Side-chain swaps in a minibinder against a DUF192 protein

The target is a DUF192 domain-containing protein from Alcaligenaceae.

Target sequence: MSLYIHSAQTFMARLLGLHARRLDGENGGLHLDPCRAVHTFGLPDAIDLVFLDRHCLPVRVVCSLPPWRIAICARARSVVELPAGYCQAHPDFAVRIRLALRP

Starting binder: GEELSGLSPEEREVLELAERAIAEAREASDDPDIVVEVLIELPDGREVEVKGNFAADDAEAVLERLRRALQQ

Modelled complex:
Amino acid sequence: MSLYIHSAQTFMARLLGLHARRLDGENGGLHLDPCRAVHTFGLPDAIDLVFLDRHCLPVRVVCSLPPWRIAICARARSVVELPAGYCQAHPDFAVRIRLALRP
Amino acid sequence: GEELSGLSPEEREVLELAERAIAEAREASDDPDIVVEVLIELPDGREVEVKGNFAADDAEAVLERLRRALQQ
């Protein structure tokens, strides 16, 4: 099953409501660009974060970030939010993200 | 021009990101009892973890603790 990633391009959309909804399904992700800071306020469960550089290569992975956290990665250009445990279940997550983000 | 600041450009950028993230998170939630943990990775690989409470002026407290950690 391929990874589906929805992209959000505006900072306000990423911070005002996108995290209030649970990621649906085990192959759904959310890409926030530009974004170097993510919060998990109001989420019912943990999520995985993959911070990416300007070439969409992972620079930091935060596995199973609990609710009520803020994570900041100064080196990042963007971030992908994934269901908790996705990166452990799919060690090839970097390739899956790159394929999902291709136009 | 000369600068008399005690913070590097990278440190100021991190503080600005933290301030924005906290402000927007507070706007997304009015719950005064929530303790928020901030996890920050700096460009040089240092990691900083700070806790804040939304019930007070916790954004300034978090930023002050972060600033002190950056300047050690």

All structures and binding outcomes here are computed predictions, not measurements.

In silico, the P43K variant's affinity improves over the starting design. The binder's loop proline rests on target A74, whereas lysine also lies along target R75, and binder E10 now meets A74. The broader contact may explain the gain, and this variant becomes the incumbent.

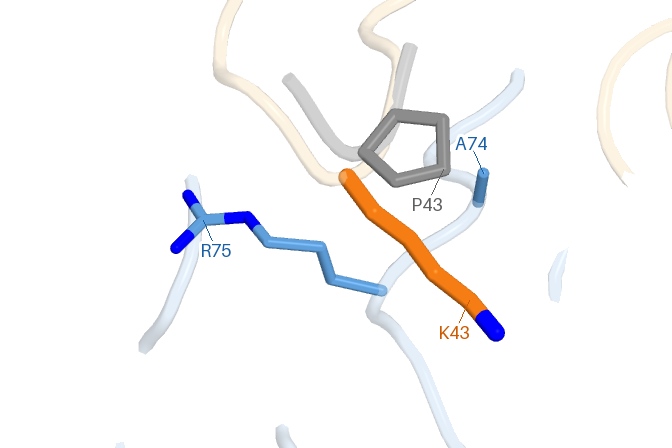
P43K beside target A74 and R75, with the old side chain gray, the new one orange and target residues blue. In every panel, a dashed line is a polar contact in that particular model; a bond that most other predictions lack is treated as absent in the text.

The predicted affinity of L17R/E24R, in helix 1, is lower than the incumbent's. L17 nestles against target A37 and I72; arginine leaves them for target R36, plausibly trading hydrophobic contact for repulsion. Position 24 loses its faint contacts and binder F54 leaves target F41, so neither swap can be singled out.

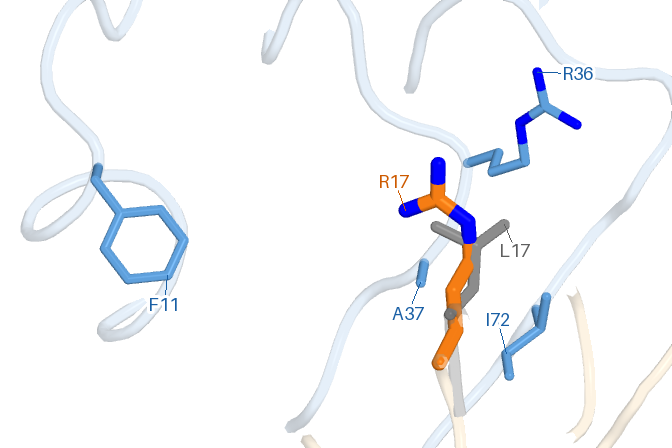
L17R with target F11, R36, A37 and I72.

For R26K/L42V, computed affinity goes down. Helix position 26 has no lasting target contact either way, and valine in strand 1 gives up only leucine's glancing touch on target A74 and R75. Binder E10 leaves A74 while binder I34 finds target F41, none of which clearly explains the drop.

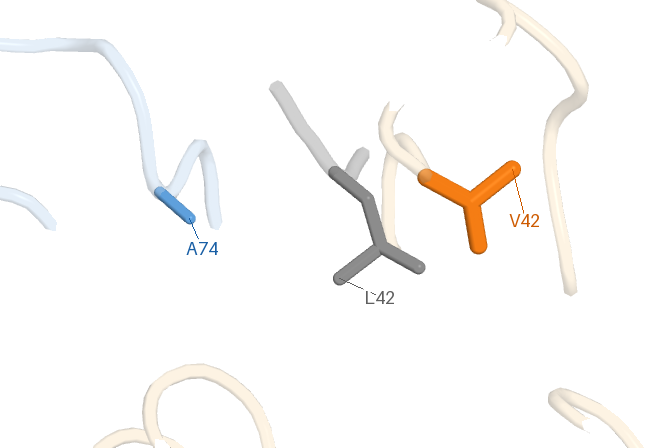
L42V near target A74.

In silico, E37K is on par with the incumbent, which stays. The strand 1 glutamate forms a salt bridge with target R69. Lysine still lies along R69 despite the like charge and keeps the backbone hydrogen bond to target I70, though not to W68. The bridge appears dispensable.

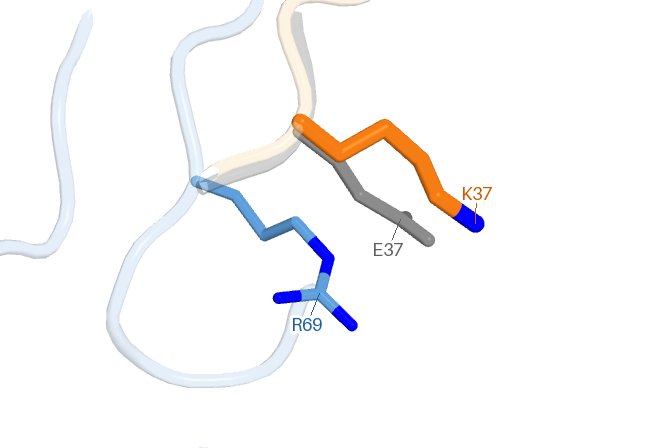
E37K beside target R69.

The modelled affinity of L39S/I40V is higher, making it the incumbent. In strand 1, serine keeps the backbone pairing with target I70 and I72 and adds a hydrogen bond to target R60, while the smaller valine still sits against I72. Binder E24 also gains a salt bridge to target R14. Either swap could be responsible.

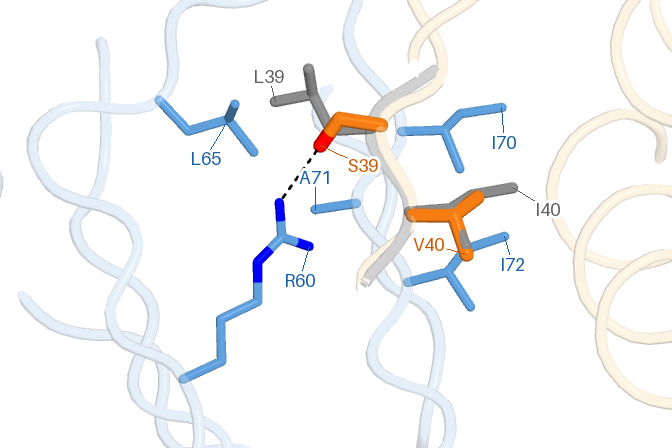
L39S/I40V with target R60, L65, I70, A71 and I72.

For E41V, predicted affinity stays about level, and the swap is set aside. Valine forfeits this strand 1 position's salt bridge to target R60 but still leans on that residue and keeps the backbone bonds to target I72 and A74. New contacts, from binder A28 to target F41 and a backbone bond between binder S39 and R60, may compensate.

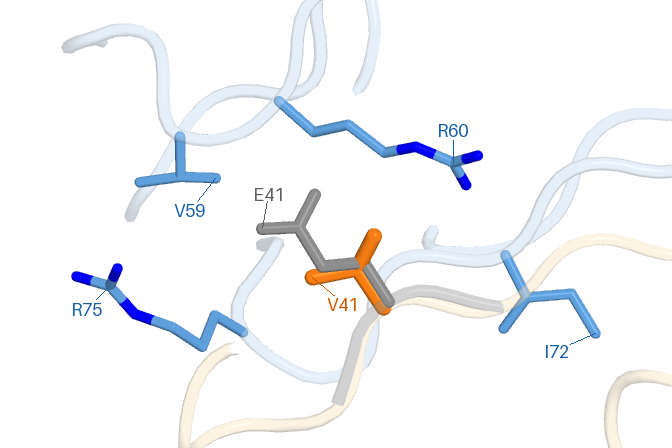
E41V with target V59, R60, I72 and R75.

In silico, E13D/I34Q improves affinity, and both swaps are carried forward. The shorter acid in helix 1 retains the salt bridge to target R36, and the loop glutamine lies against target W68 as isoleucine did. These unchanged partners leave the gain unexplained.

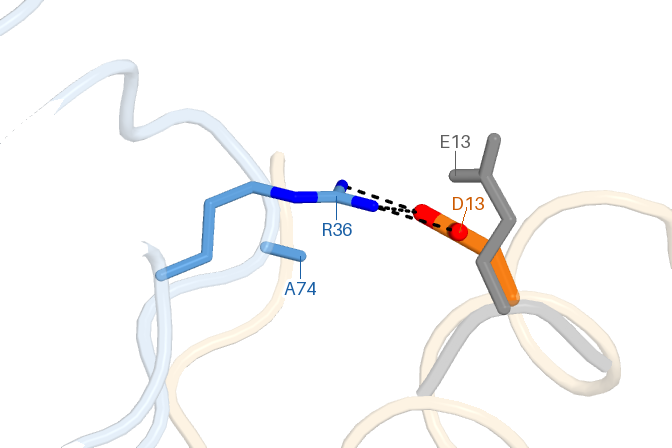
E13D near target R36 and A74.

The predicted affinity of V40Y is far lower than the incumbent's. Valine fits against target I72, but with tyrosine the binder cannot be placed reliably, so there are no new contacts to read. The ring is probably too large for this strand position.

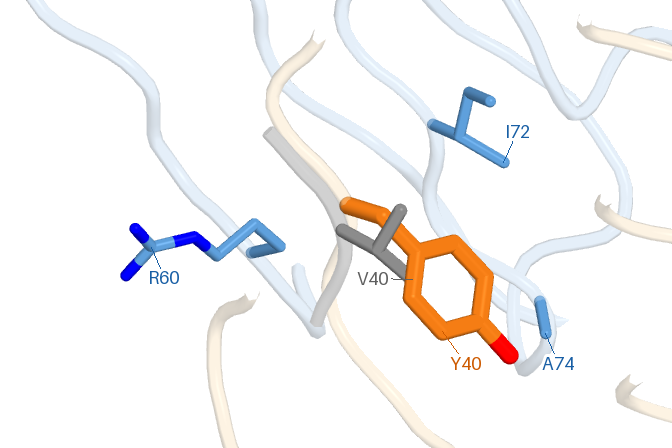
V40Y with target R60, I72 and A74.

For S39A, computed affinity is essentially flat, and serine stays. Alanine preserves the backbone pairing with target I70 and I72 but has no hydroxyl to offer target R60. That hydrogen bond therefore seems an unlikely source of the L39S/I40V gain.

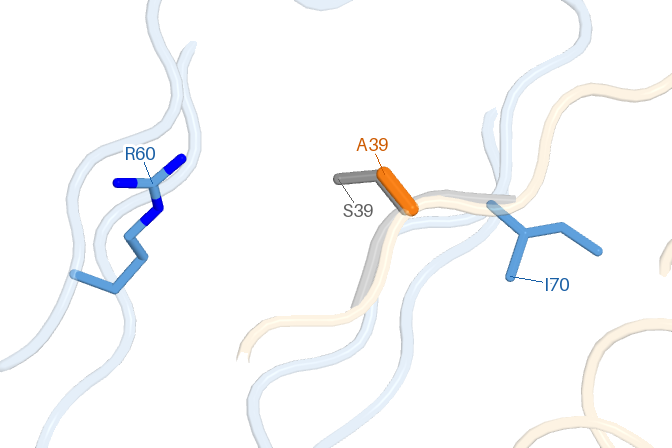
S39A beside target R60 and I70.

In silico, affinity declines with E41I/K43D. Isoleucine still touches target R60 but loses the salt bridges glutamate makes to target R60 and R75 in this incumbent, along with the backbone bond to target A74. The loop aspartate keeps R75 but leaves A74, and binder S39 and E47 lose their polar links to R60. Since E41V was tolerated, a loosened strand end is a likelier cause than the missing charge at 41.

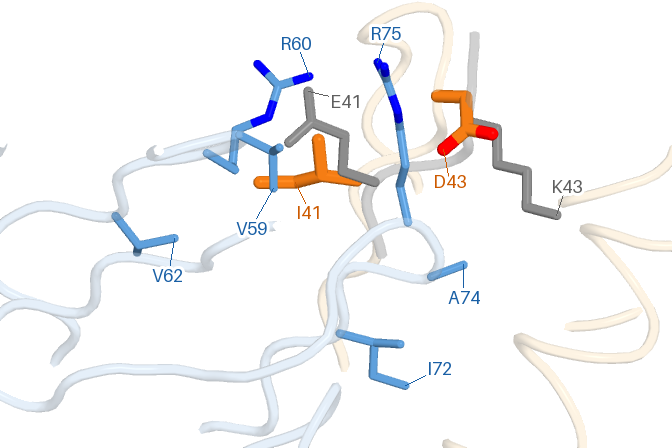
E41I/K43D with target R60, I72, A74 and R75.

The modelled affinity of E24D is about the same as the incumbent's, so glutamate remains. The shorter helix side chain loses the salt bridge to target R14 and only grazes target H39, suggesting that this bridge contributes little.

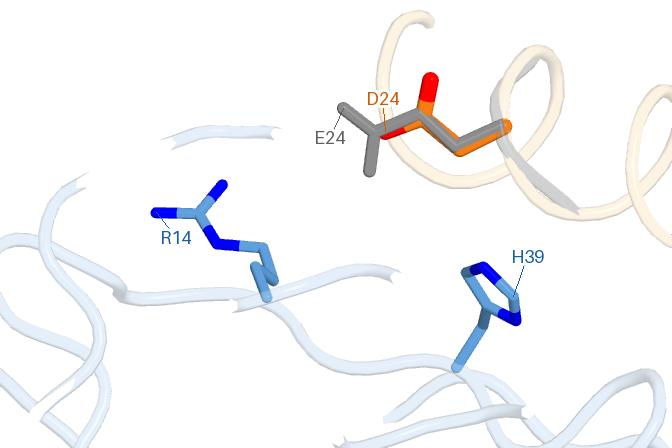
E24D near target R14 and H39.

For L17F/D31E, predicted affinity falls. Leucine in helix 1 contacts target R36 and I72, while phenylalanine contacts target A37 and I72. Loop position 31 loses its light touch on target W68; binder E10 gains target A74, and binder E47 loses its bridge to target R60. The rigid ring may fit less well than leucine, though its effect is not isolated.

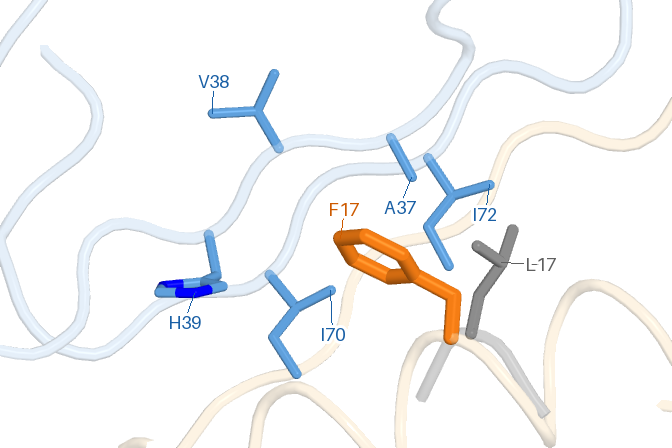
L17F among target A37, H39, I70 and I72, with the old binder overlaid on the new pose.

In silico, D13K/A28M has less affinity than the incumbent. Both swaps lie in helix 1. Lysine breaks the salt bridge to target R36, and methionine presses on target F41, which alanine only brushed. Binder I22 and A25 lose target I70 and H39 respectively, so the reversed charge, the added bulk or both may unsettle the helix.

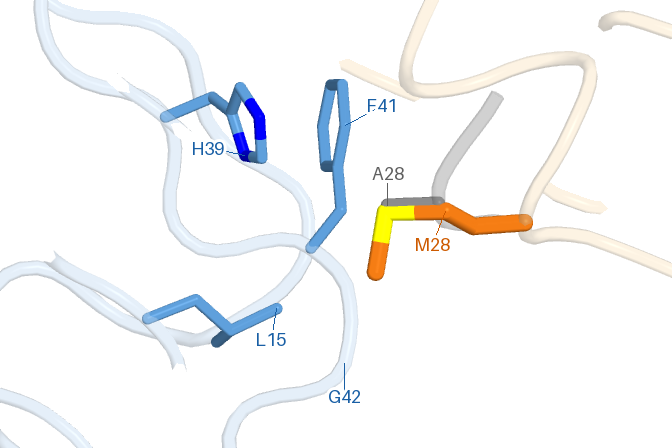
A28M with target L15, H39, F41 and G42.

The computed affinity of F54L is roughly unchanged, and the incumbent stands. Either loop residue covers target F41, so an aromatic ring seems unnecessary. Elsewhere, binder V36 meets target I70 and binder E37 gains a backbone bond to target W68, while binder E47 loses its bridge to target R60.

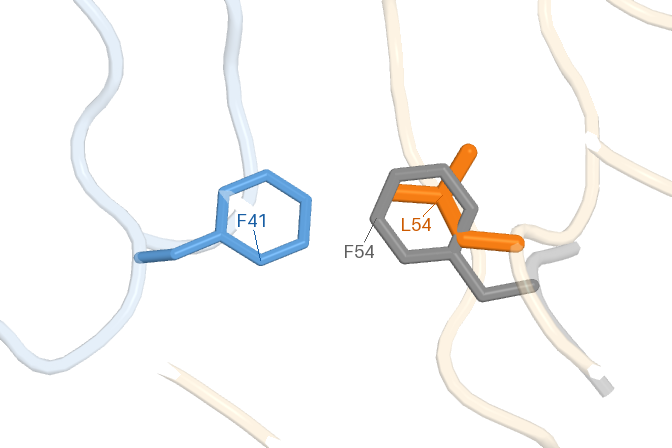
F54L beside target F41.

For E24Q/Q34R, predicted affinity holds about steady, and neither swap is kept. Glutamine at 24 gives up the bridge to target R14 and just skims target H39, much as aspartate did. Arginine at 34 lies against target W68 like the glutamine before it, suggesting that the tryptophan accepts varied neighbours.

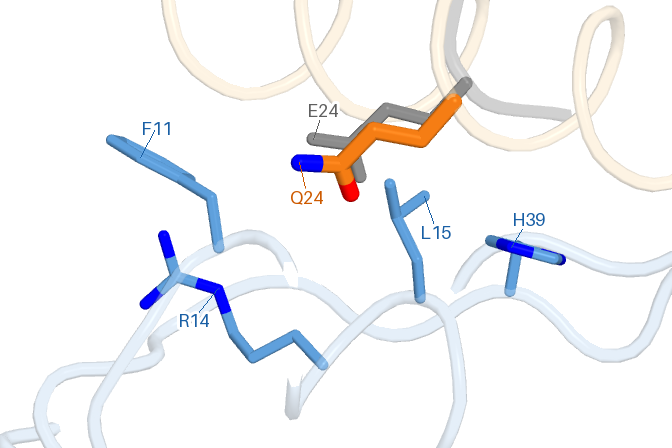
E24Q with target F11, R14, L15 and H39.

In silico, E37W about matches the incumbent and is not adopted. Tryptophan loses the salt bridge to target R69 but lies along that side chain and retains the backbone bond to target I70. With an acid, a base and an aromatic all tolerated, the backbone probably matters more here than charge.

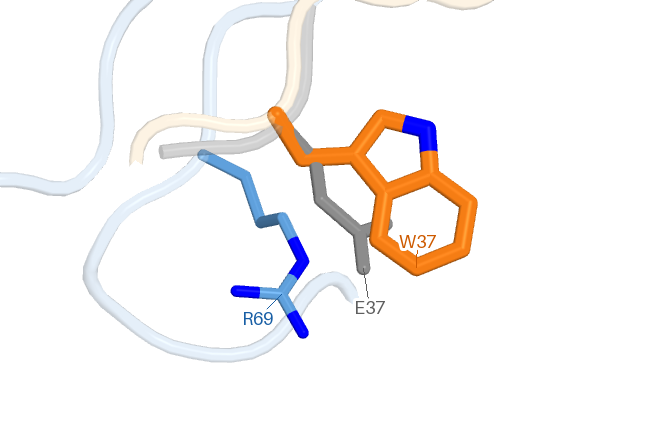
E37W beside target R69.

The modelled affinity of V40F is far lower. Phenylalanine touches target I72 as valine does, but binder E41 loses its backbone bonds to target I72 and A74. Binder I22 also leaves target I70, while binder L17 picks up A74. Together with V40Y, this suggests that a bulky ring pries the paired strands apart.

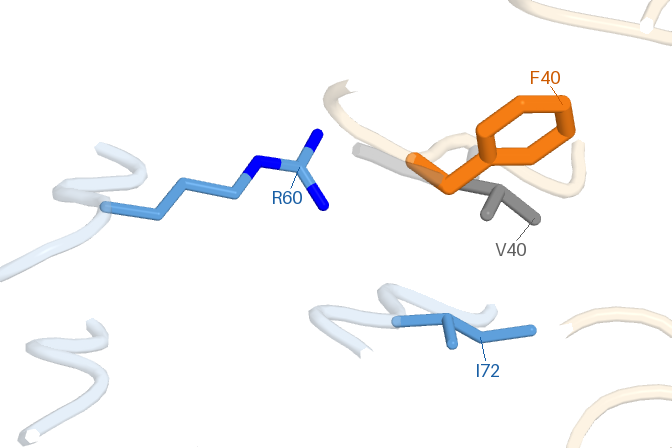
V40F with target R60 and I72.

For S39K/K43P, predicted affinity drops sharply. Lysine at 39 keeps the backbone pairing but replaces the hydrogen bond to target R60 with a nearby positive charge. Proline at 43 retains target A74 and loses target R75, undoing the earlier favorable swap. Repulsion and reversion may both contribute.

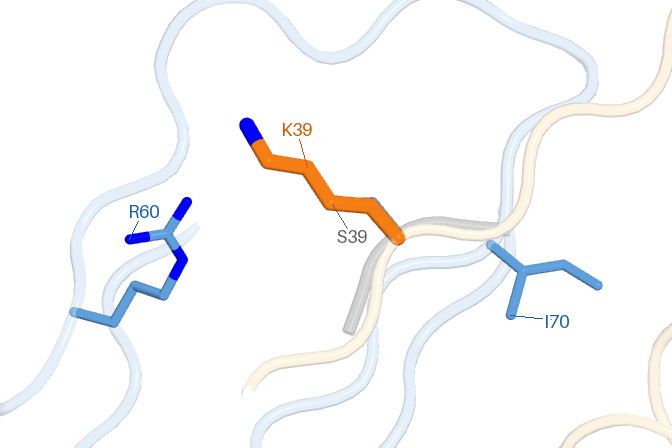
S39K near target R60 and I70.

In silico, E41V, now made on the incumbent carrying E13D/I34Q, improves affinity and is kept. Valine sheds the salt bridges to target R60 and R75 while preserving side-chain contact with R60 and the backbone bonds to target I72 and A74. Its preference for strands may help, but the contacts do not explain why the same swap was neutral earlier.

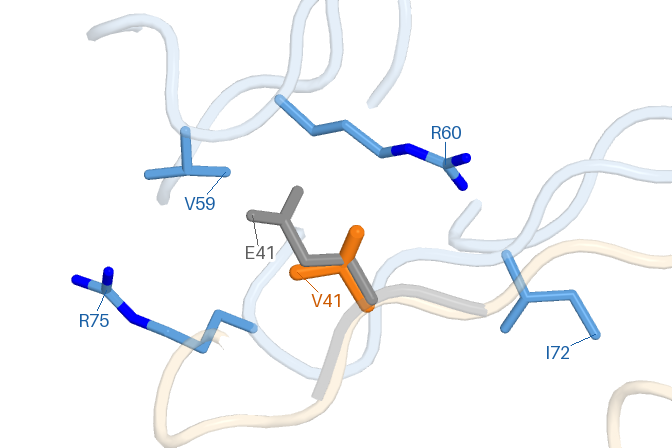
E41V among target V59, R60, I72 and R75.

The best design overall is E13D/I34Q/L39S/I40V/E41V/P43K. It is predicted to bind far better than the start, with a confidently modelled interface.

Final sequence: GEELSGLSPEERDVLELAERAIAEAREASDDPDQVVEVSVVLKDGREVEVKGNFAADDAEAVLERLRRALQQ

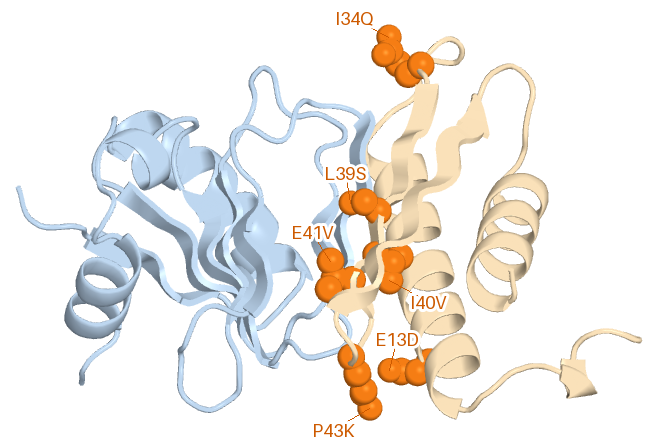
The whole final complex, with the target pale blue, the binder pale orange and side chains that differ from the start as orange spheres.

The predictions favor a binder whose strand 1 pairs, through the backbone at 37, 39 and 41, with the target stretch from W68 to A74. Position 40 wants a compact aliphatic residue such as valine against target I72. Near target R60, serine or alanine suits 39, and valine at 41 does at least as well as glutamate. Lysine is preferred to proline at 43, where it reaches target A74 and R75.

Around that strand, the favored design has aspartate at 13 facing target R36, leucine at 17 against target I72, glutamine at 34 on target W68 and a hydrophobic residue at 54 over target F41. The salt bridges from binder 24 and 37 look optional. The clearest thing to avoid is an aromatic ring at 40. On the weaker evidence of paired swaps, the predictions also disfavor positive charge at 13, 17 or 39, close to the target's arginines, and extra bulk at 17 or 28.